A glutamine on a helix of ribosome-binding factor A from Thiobacillus denitrificans sits in the middle of this site, its amide able both to donate and to accept hydrogen bonds. The binder is a nanobody. All structures and binding effects described here are computed, not measured.

Target: MPKDFPRARRVADQIQRELPELIRQEVKDPRVGMLTITEVEVNRDMEFAKVYFTTMGGEAEHAACLQGLQRASGFLRSQLSHRMQLRVVPKLTFVYDRSVEHGMALSRLIETAVAEDAKHPKDE

Starting nanobody: QVQLQESGGGLVQAGGSLRLSCAASGSIANADLATWYRQAPGKQREWVATMTKDGDTIYASSVEGRFTLSRDNAKNTVYLQMNSLKPEDTAVYYCNLYIGEIDYWGQGTQVTVSS

Predicted structure:
Amino acid sequence: MPKDFPRARRVADQIQRELPELIRQEVKDPRVGMLTITEVEVNRDMEFAKVYFTTMGGEAEHAACLQGLQRASGFLRSQLSHRMQLRVVPKLTFVYDRSVEHGMALSRLIETAVAEDAKHPKDE
Amino acid sequence: QVQLQESGGGLVQAGGSLRLSCAASGSIANADLATWYRQAPGKQREWVATMTKDGDTIYASSVEGRFTLSRDNAKNTVYLQMNSLKPEDTAVYYCNLYIGEIDYWGQGTQVTVSS
């Protein structure tokens, strides 16, 4: 679906590059600890950016980080506009990356056979 | 501007269920976060569950598997279904909605779980 929108893709990539440093330097909310931005999706009209993140800790720390990030989102949007020289930056919605939680299946893949193999002929 | 009213609390025996409602006087369709907290007497407020605008949910480990957070945008209401209740769930439960960069809070509803 979103693959047909090159401008939105470029904005998403740039947000993913710029946002971690911006958060580290400018967000002072103690609920926001060390985090990784794993993916950014921007819709076709560039109205919204969904920002996936992971952080250390349990569910309480994940929720606290989400609470802090979402409350900083207007500030971060303004700073991104400045850094990226864009008049309109999508509204940021933060989402905890659930693939880490579903990566308990990764633990099961390790238990299962790793027979899989072979060089993954392509890992796309 | 938006007012929230929690309801559905009460006295219930351990193992029982309650559904809390958080009714808003205005639209919740644009709420970025919907969160339940609880506070037992003499303790600090504890986070219980949060739902994002897209419907993703996160639960405190003490309630995961027992509580389910949901919302009905047409009725402007957020729900917390609480199953398998334990005495340690006894608390005043508060609804918080973060809408338009403003936090709205309800007055709380008492849940008491007896053994």

Numbering runs sequentially along each chain, without an antibody scheme. That glutamine is the target's Gln67, flanked by Leu66, Gln70 and Arg71, while neighboring strands supply Lys50 and Lys91. Each trial changes a binder residue in the reference, the best design so far.

## Trial 1: Glu101

Under glutamate 101 to aspartate, predicted affinity falls sharply. In CDR3, Glu101 only grazes target Gly74, and the variant has no reliable pose. So faint a contact does not explain the loss.

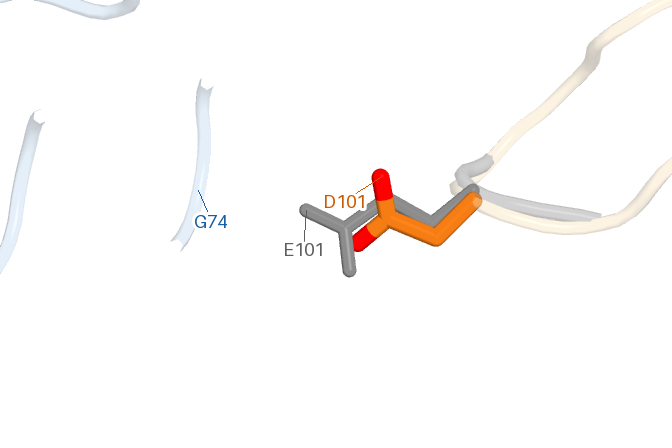
Glutamate 101 to aspartate, overlaid on the reference pose near Gly74, with the old side chain gray, the new orange and target residues blue. These views use one predicted model apiece and draw its polar contacts as dashes; the text goes by what most predictions agree on, which may be fewer bonds.

## Trial 2: Asp54

Predicted affinity following aspartate 54 to glutamate is lower. Asp54, in CDR2, rests against target Lys50 in a salt bridge. The variant's placement is uncertain, but with charge preserved, the extra length may be at fault.

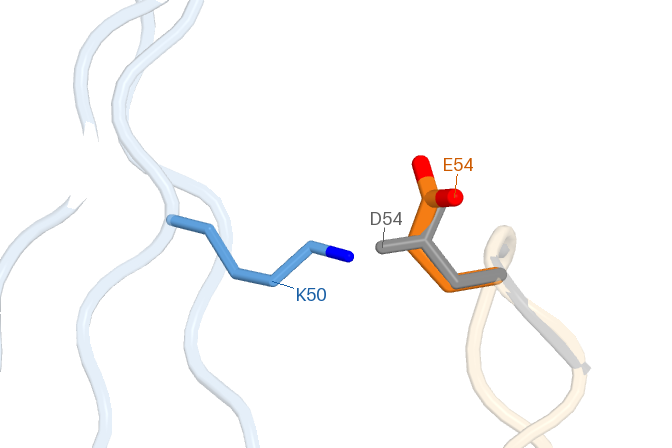
Aspartate 54 to glutamate, overlaid near target Lys50.

## Trial 3: Asp103

Relative to the reference, aspartate 103 to asparagine makes the modelled interaction much weaker. This CDR3 carboxylate forms a salt bridge with target Arg71, which a neutral amide cannot reproduce. No dependable pose emerges.

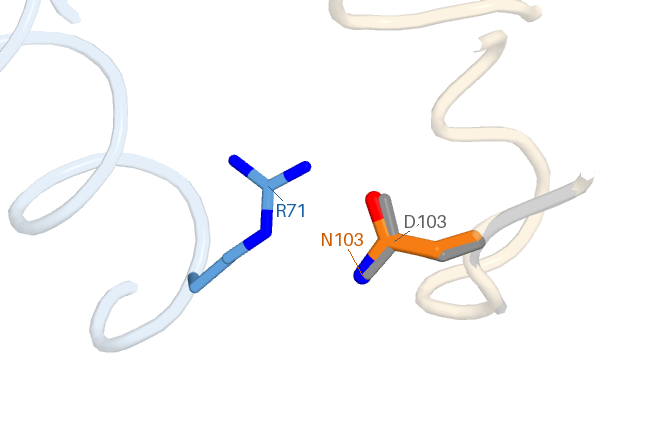
Aspartate 103 to asparagine, overlaid near target Arg71.

## Trial 4: Thr57

Under threonine 57 to leucine, computed affinity drops steeply, and the pose becomes doubtful. Thr57, in CDR2, hydrogen-bonds to target Arg98 through its backbone. Leucine has the same backbone, so the cause is unclear.

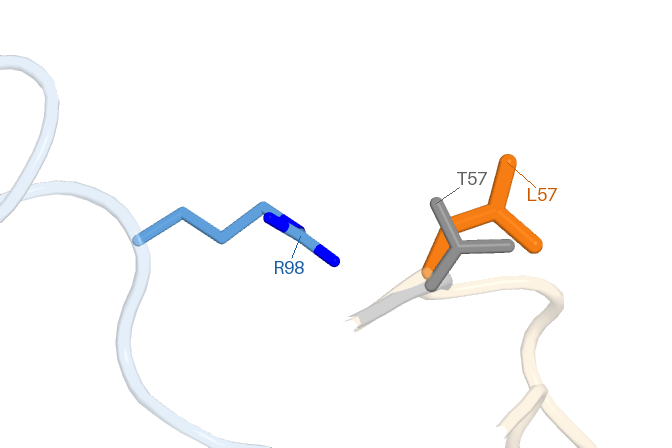
Threonine 57 to leucine, overlaid near target Arg98.

## Trial 5: Asp103

Expected affinity following aspartate 103 to alanine is far lower, again without a trustworthy pose. Alanine and asparagine both remove the charge facing target Arg71, which suggests that the salt bridge matters.

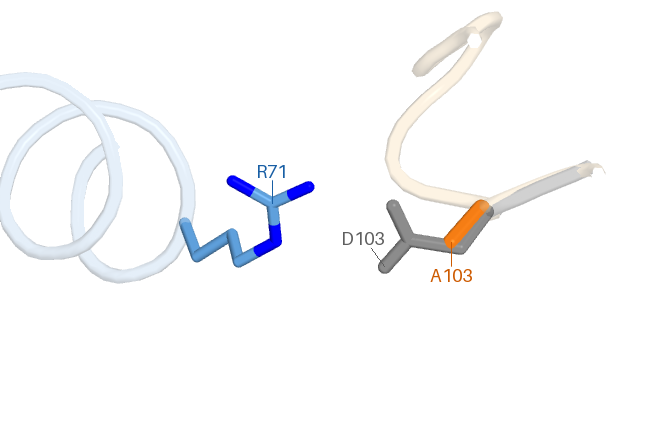
Aspartate 103 to alanine, overlaid near target Arg71.

## Trial 6: Thr52

Against the reference, threonine 52 to tyrosine greatly weakens predicted binding. The small CDR2 threonine lies against target Leu66. The variant cannot be placed with confidence, perhaps because the ring is too bulky.

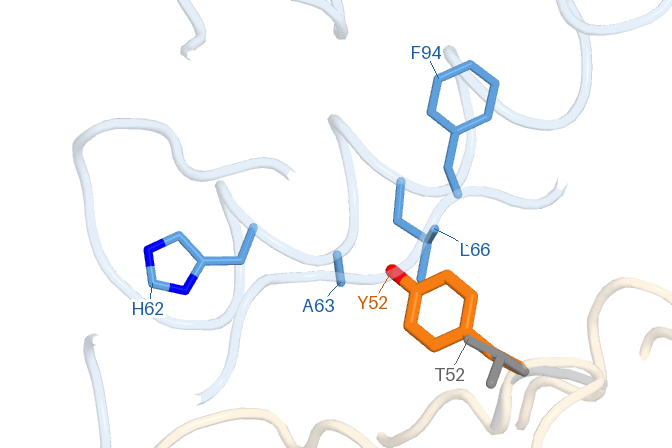
Threonine 52 to tyrosine, overlaid near target His62, Ala63, Leu66 and Phe94.

## Trial 7: Tyr98

Under tyrosine 98 to leucine, predicted affinity goes up. Both CDR3 side chains nestle against target Gln70 and Arg71, but the surroundings shift. Binder Ser61 gains hydrogen bonding to target Glu59, and binder Asn96 to Gln67. Binder Thr50 and Thr57 lose their bonds to target Gln67 and Arg98, and framework Trp47 leaves target Ala60. The smaller leucine may let the nanobody settle differently. This variant becomes the reference.

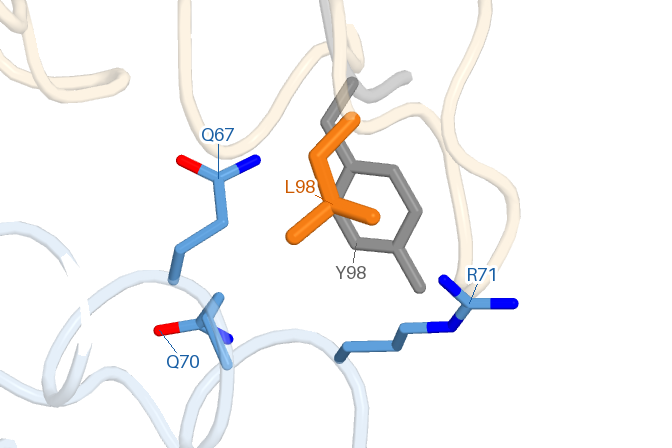
Tyrosine 98 to leucine, beside target Gln67, Gln70 and Arg71.

## Trial 8: Leu98

Computed affinity following leucine 98 to alanine is much lower, and the pose is unreliable. A methyl group probably cannot cover the hydrocarbon stems of target Gln70 and Arg71 as leucine does.

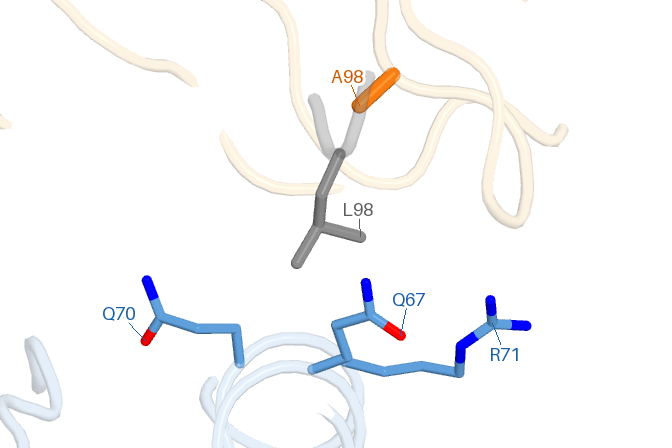
Leucine 98 to alanine, beside target Gln67, Gln70 and Arg71.

## Trial 9: Asn96

Relative to the reference, asparagine 96 to isoleucine makes the modelled interaction weaker. The CDR3 amide hydrogen-bonds to target Gln67, whereas isoleucine merely brushes it, likely depriving the glutamine of a polar partner.

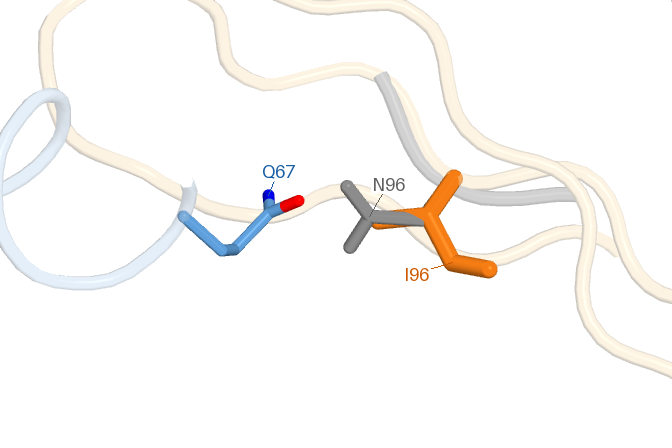
Asparagine 96 to isoleucine, beside target Gln67.

## Trial 10: Leu98

Under leucine 98 to glutamate, expected affinity plunges, with no credible pose. An acid might seem to suit target Arg71, but this position apparently needs nonpolar bulk against that residue and Gln70.

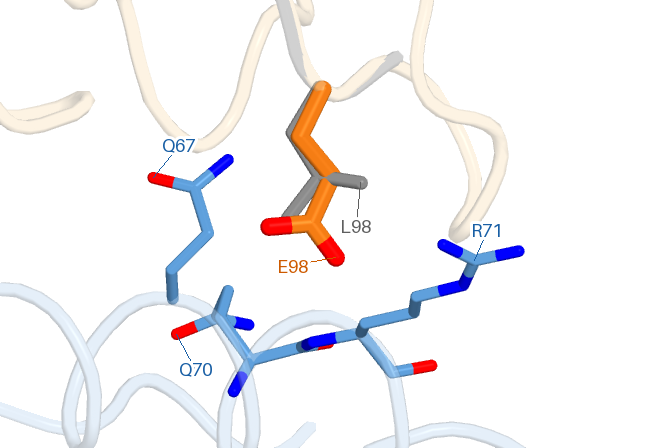
Leucine 98 to glutamate, overlaid near target Gln67, Gln70 and Arg71.

## Trial 11: Leu33

Predicted affinity following leucine 33 to methionine is far lower. In CDR1, Leu33 fits against target Leu66, Gln67 and Gln70. Methionine is also hydrophobic but yields no secure pose, so the branched shape may count.

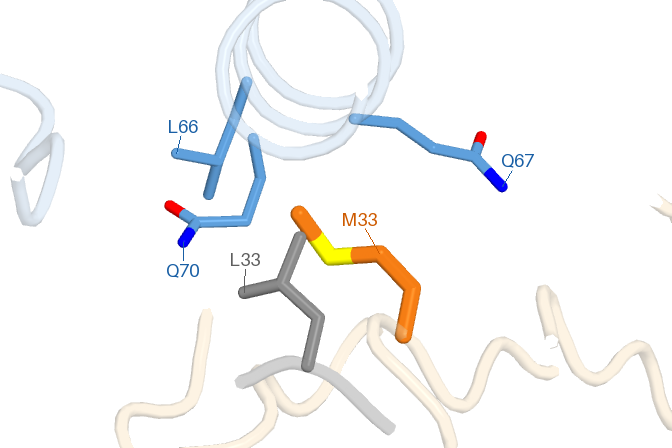
Leucine 33 to methionine, beside target Leu66, Gln67 and Gln70.

## Trial 12: Ile58

Compared with the reference, isoleucine 58 to valine makes the computed interaction much weaker. Both CDR2 side chains only skim target Arg98, so the contacts leave this result unexplained.

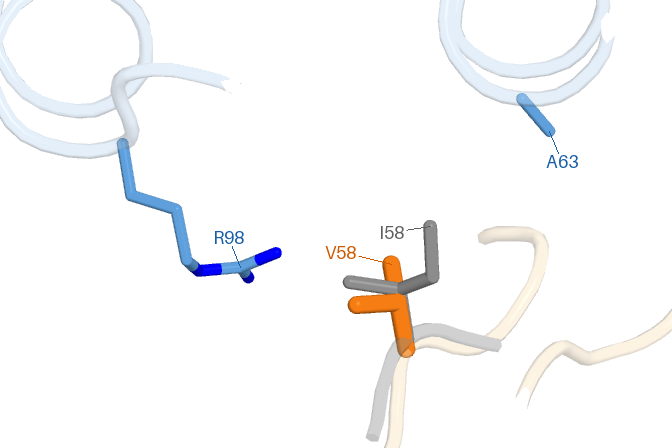
Isoleucine 58 to valine, beside target Ala63 and Arg98.

## Trial 13: Glu101

Under glutamate 101 to asparagine, modelled affinity goes down. In the present reference, Glu101 hydrogen-bonds to the backbone of target Gly74. Asparagine loses that bond and only brushes Arg71; the missing charge may also contribute.

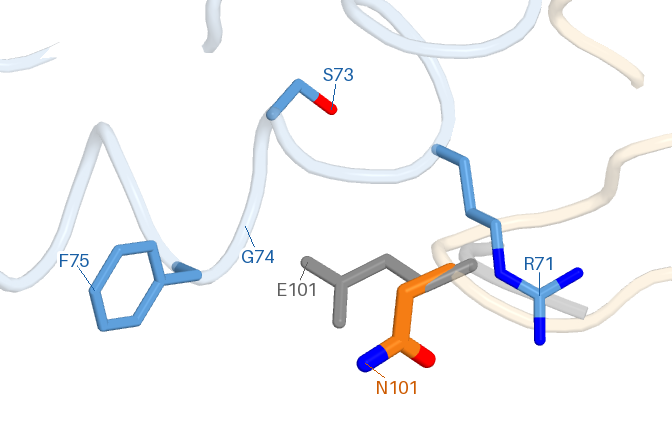
Glutamate 101 to asparagine, beside target Arg71, Ser73, Gly74 and Phe75.

## Trial 14: Thr50

Expected affinity following threonine 50 to isoleucine is much lower, and the pose is in doubt. This CDR2 threonine now has only glancing contact with target Ala63 and Leu66, which offers no clear explanation.

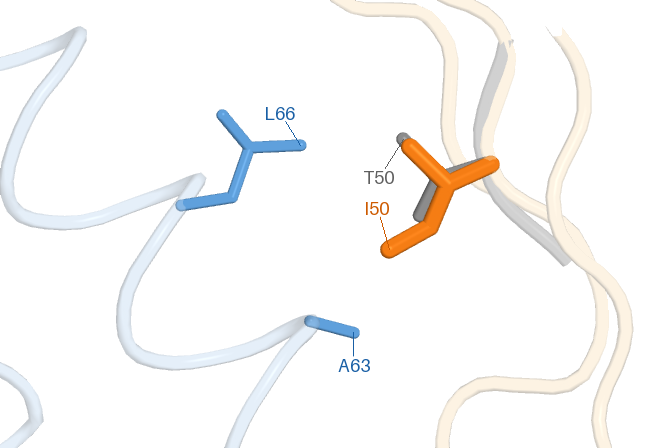
Threonine 50 to isoleucine, overlaid near target Ala63 and Leu66.

## Trial 15: Glu101

Relative to the reference, glutamate 101 to aspartate makes the predicted interaction stronger. The bond to target Gly74 gives way to one from the backbone of binder Asp101 to target Arg71, and binder Ile58 settles against target Ala63. The same change fared badly in trial 1, where the only difference was tyrosine at binder position 98. The shorter acid therefore seems to suit the arrangement that leucine brings. The change is carried forward.

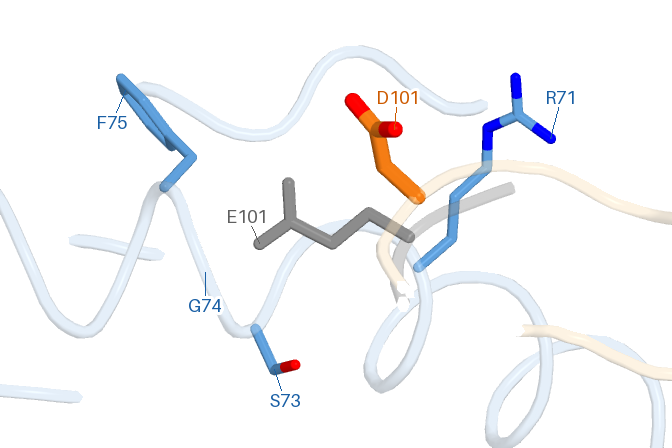
Glutamate 101 to aspartate, beside target Arg71, Ser73, Gly74 and Phe75.

## Trial 16: Thr52

Under threonine 52 to isoleucine, computed affinity rises. Threonine by now just grazes target Thr93 and Phe94; isoleucine also reaches Leu66 and Val95, all lightly. Binder Ile58 loses its packing against target Ala63, and binder Glu64 its salt bridge with target Arg98. Modest nonpolar bulk plausibly suits this largely hydrophobic patch, where tyrosine, tried in the starting design, may have been too large. This variant becomes the reference.

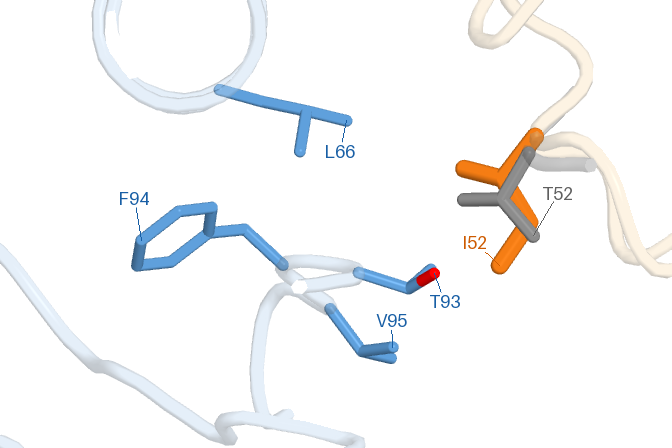
Threonine 52 to isoleucine, beside target Leu66, Thr93, Phe94 and Val95.

## Trial 17: Lys53

Predicted affinity following lysine 53 to arginine is essentially unchanged. Arginine adds packing against target Lys91, but either CDR2 residue puts a positive charge beside that lysine, so any repulsion presumably persists. The reference keeps Lys53.

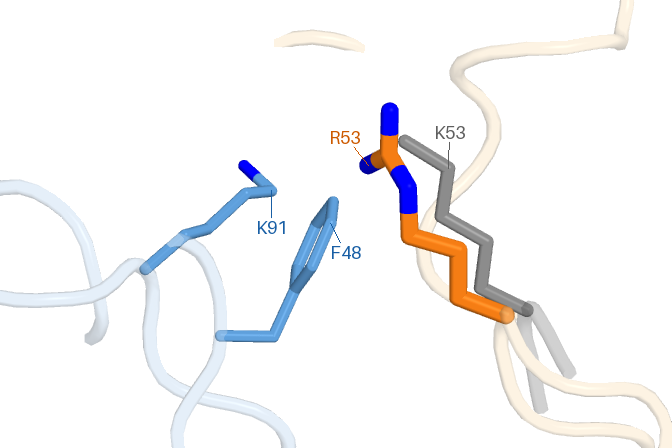
Lysine 53 to arginine, beside target Phe48 and Lys91.

## Trial 18: Thr35

Relative to the reference, threonine 35 to valine makes the modelled interaction weaker. Valine has a similar shape but lacks the CDR1 hydroxyl that bonds to target Gln67, and only skims that residue. Binder Tyr37 gains a bond to Gln67 and Ile52 presses against target Thr93, while binder Leu33 slips off target Leu66. The gains apparently fall short of the losses.

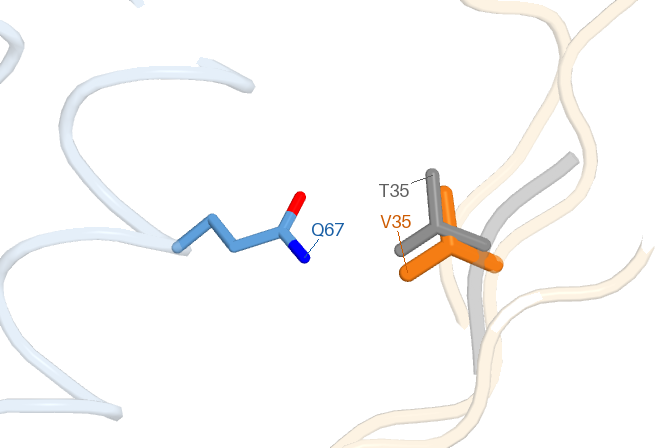
Threonine 35 to valine, beside target Gln67.

## What the target wants

The best design comes from trial 16 and combines tyrosine 98 to leucine, glutamate 101 to aspartate and threonine 52 to isoleucine. It is predicted to bind far better than the start, with a confidently modelled interface.

Final nanobody: QVQLQESGGGLVQAGGSLRLSCAASGSIANADLATWYRQAPGKQREWVATMIKDGDTIYASSVEGRFTLSRDNAKNTVYLQMNSLKPEDTAVYYCNLLIGDIDYWGQGTQVTVSS

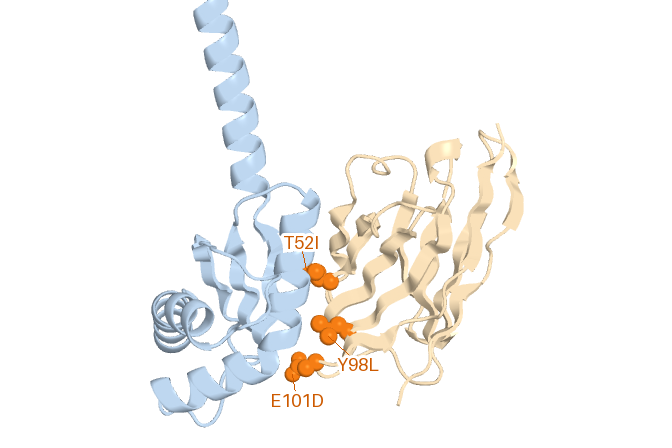
The final complex, with the target pale blue, the binder pale orange and side chains that differ from the start as orange spheres.

The predictions favor polar partners around target Gln67, supplied by binder Thr35, Asn96 and Asp103. They favor leucines at binder positions 33 and 98 to cover the helix from Leu66 to Arg71, and isoleucine at binder position 52 near the adjoining strand. Short acids suit the target's positive charges: binder Asp103 pairs with Arg71 and Asp54 with Lys50, while Asp101 is favored only once Leu98 is present. Binder Asp32 pairs with target Lys91, and framework Trp47 and Ser61 meet target Glu59, though no trial tests these three.

The predictions disfavor nonpolar replacements for the partners of Gln67, neutralizing Asp103, lengthening Asp54, an aromatic ring at binder position 52, methionine at 33, and a tiny or acidic residue at 98. Binder Thr50, Thr57 and Ile58 also tolerate the tested changes poorly, for reasons their contacts do not reveal.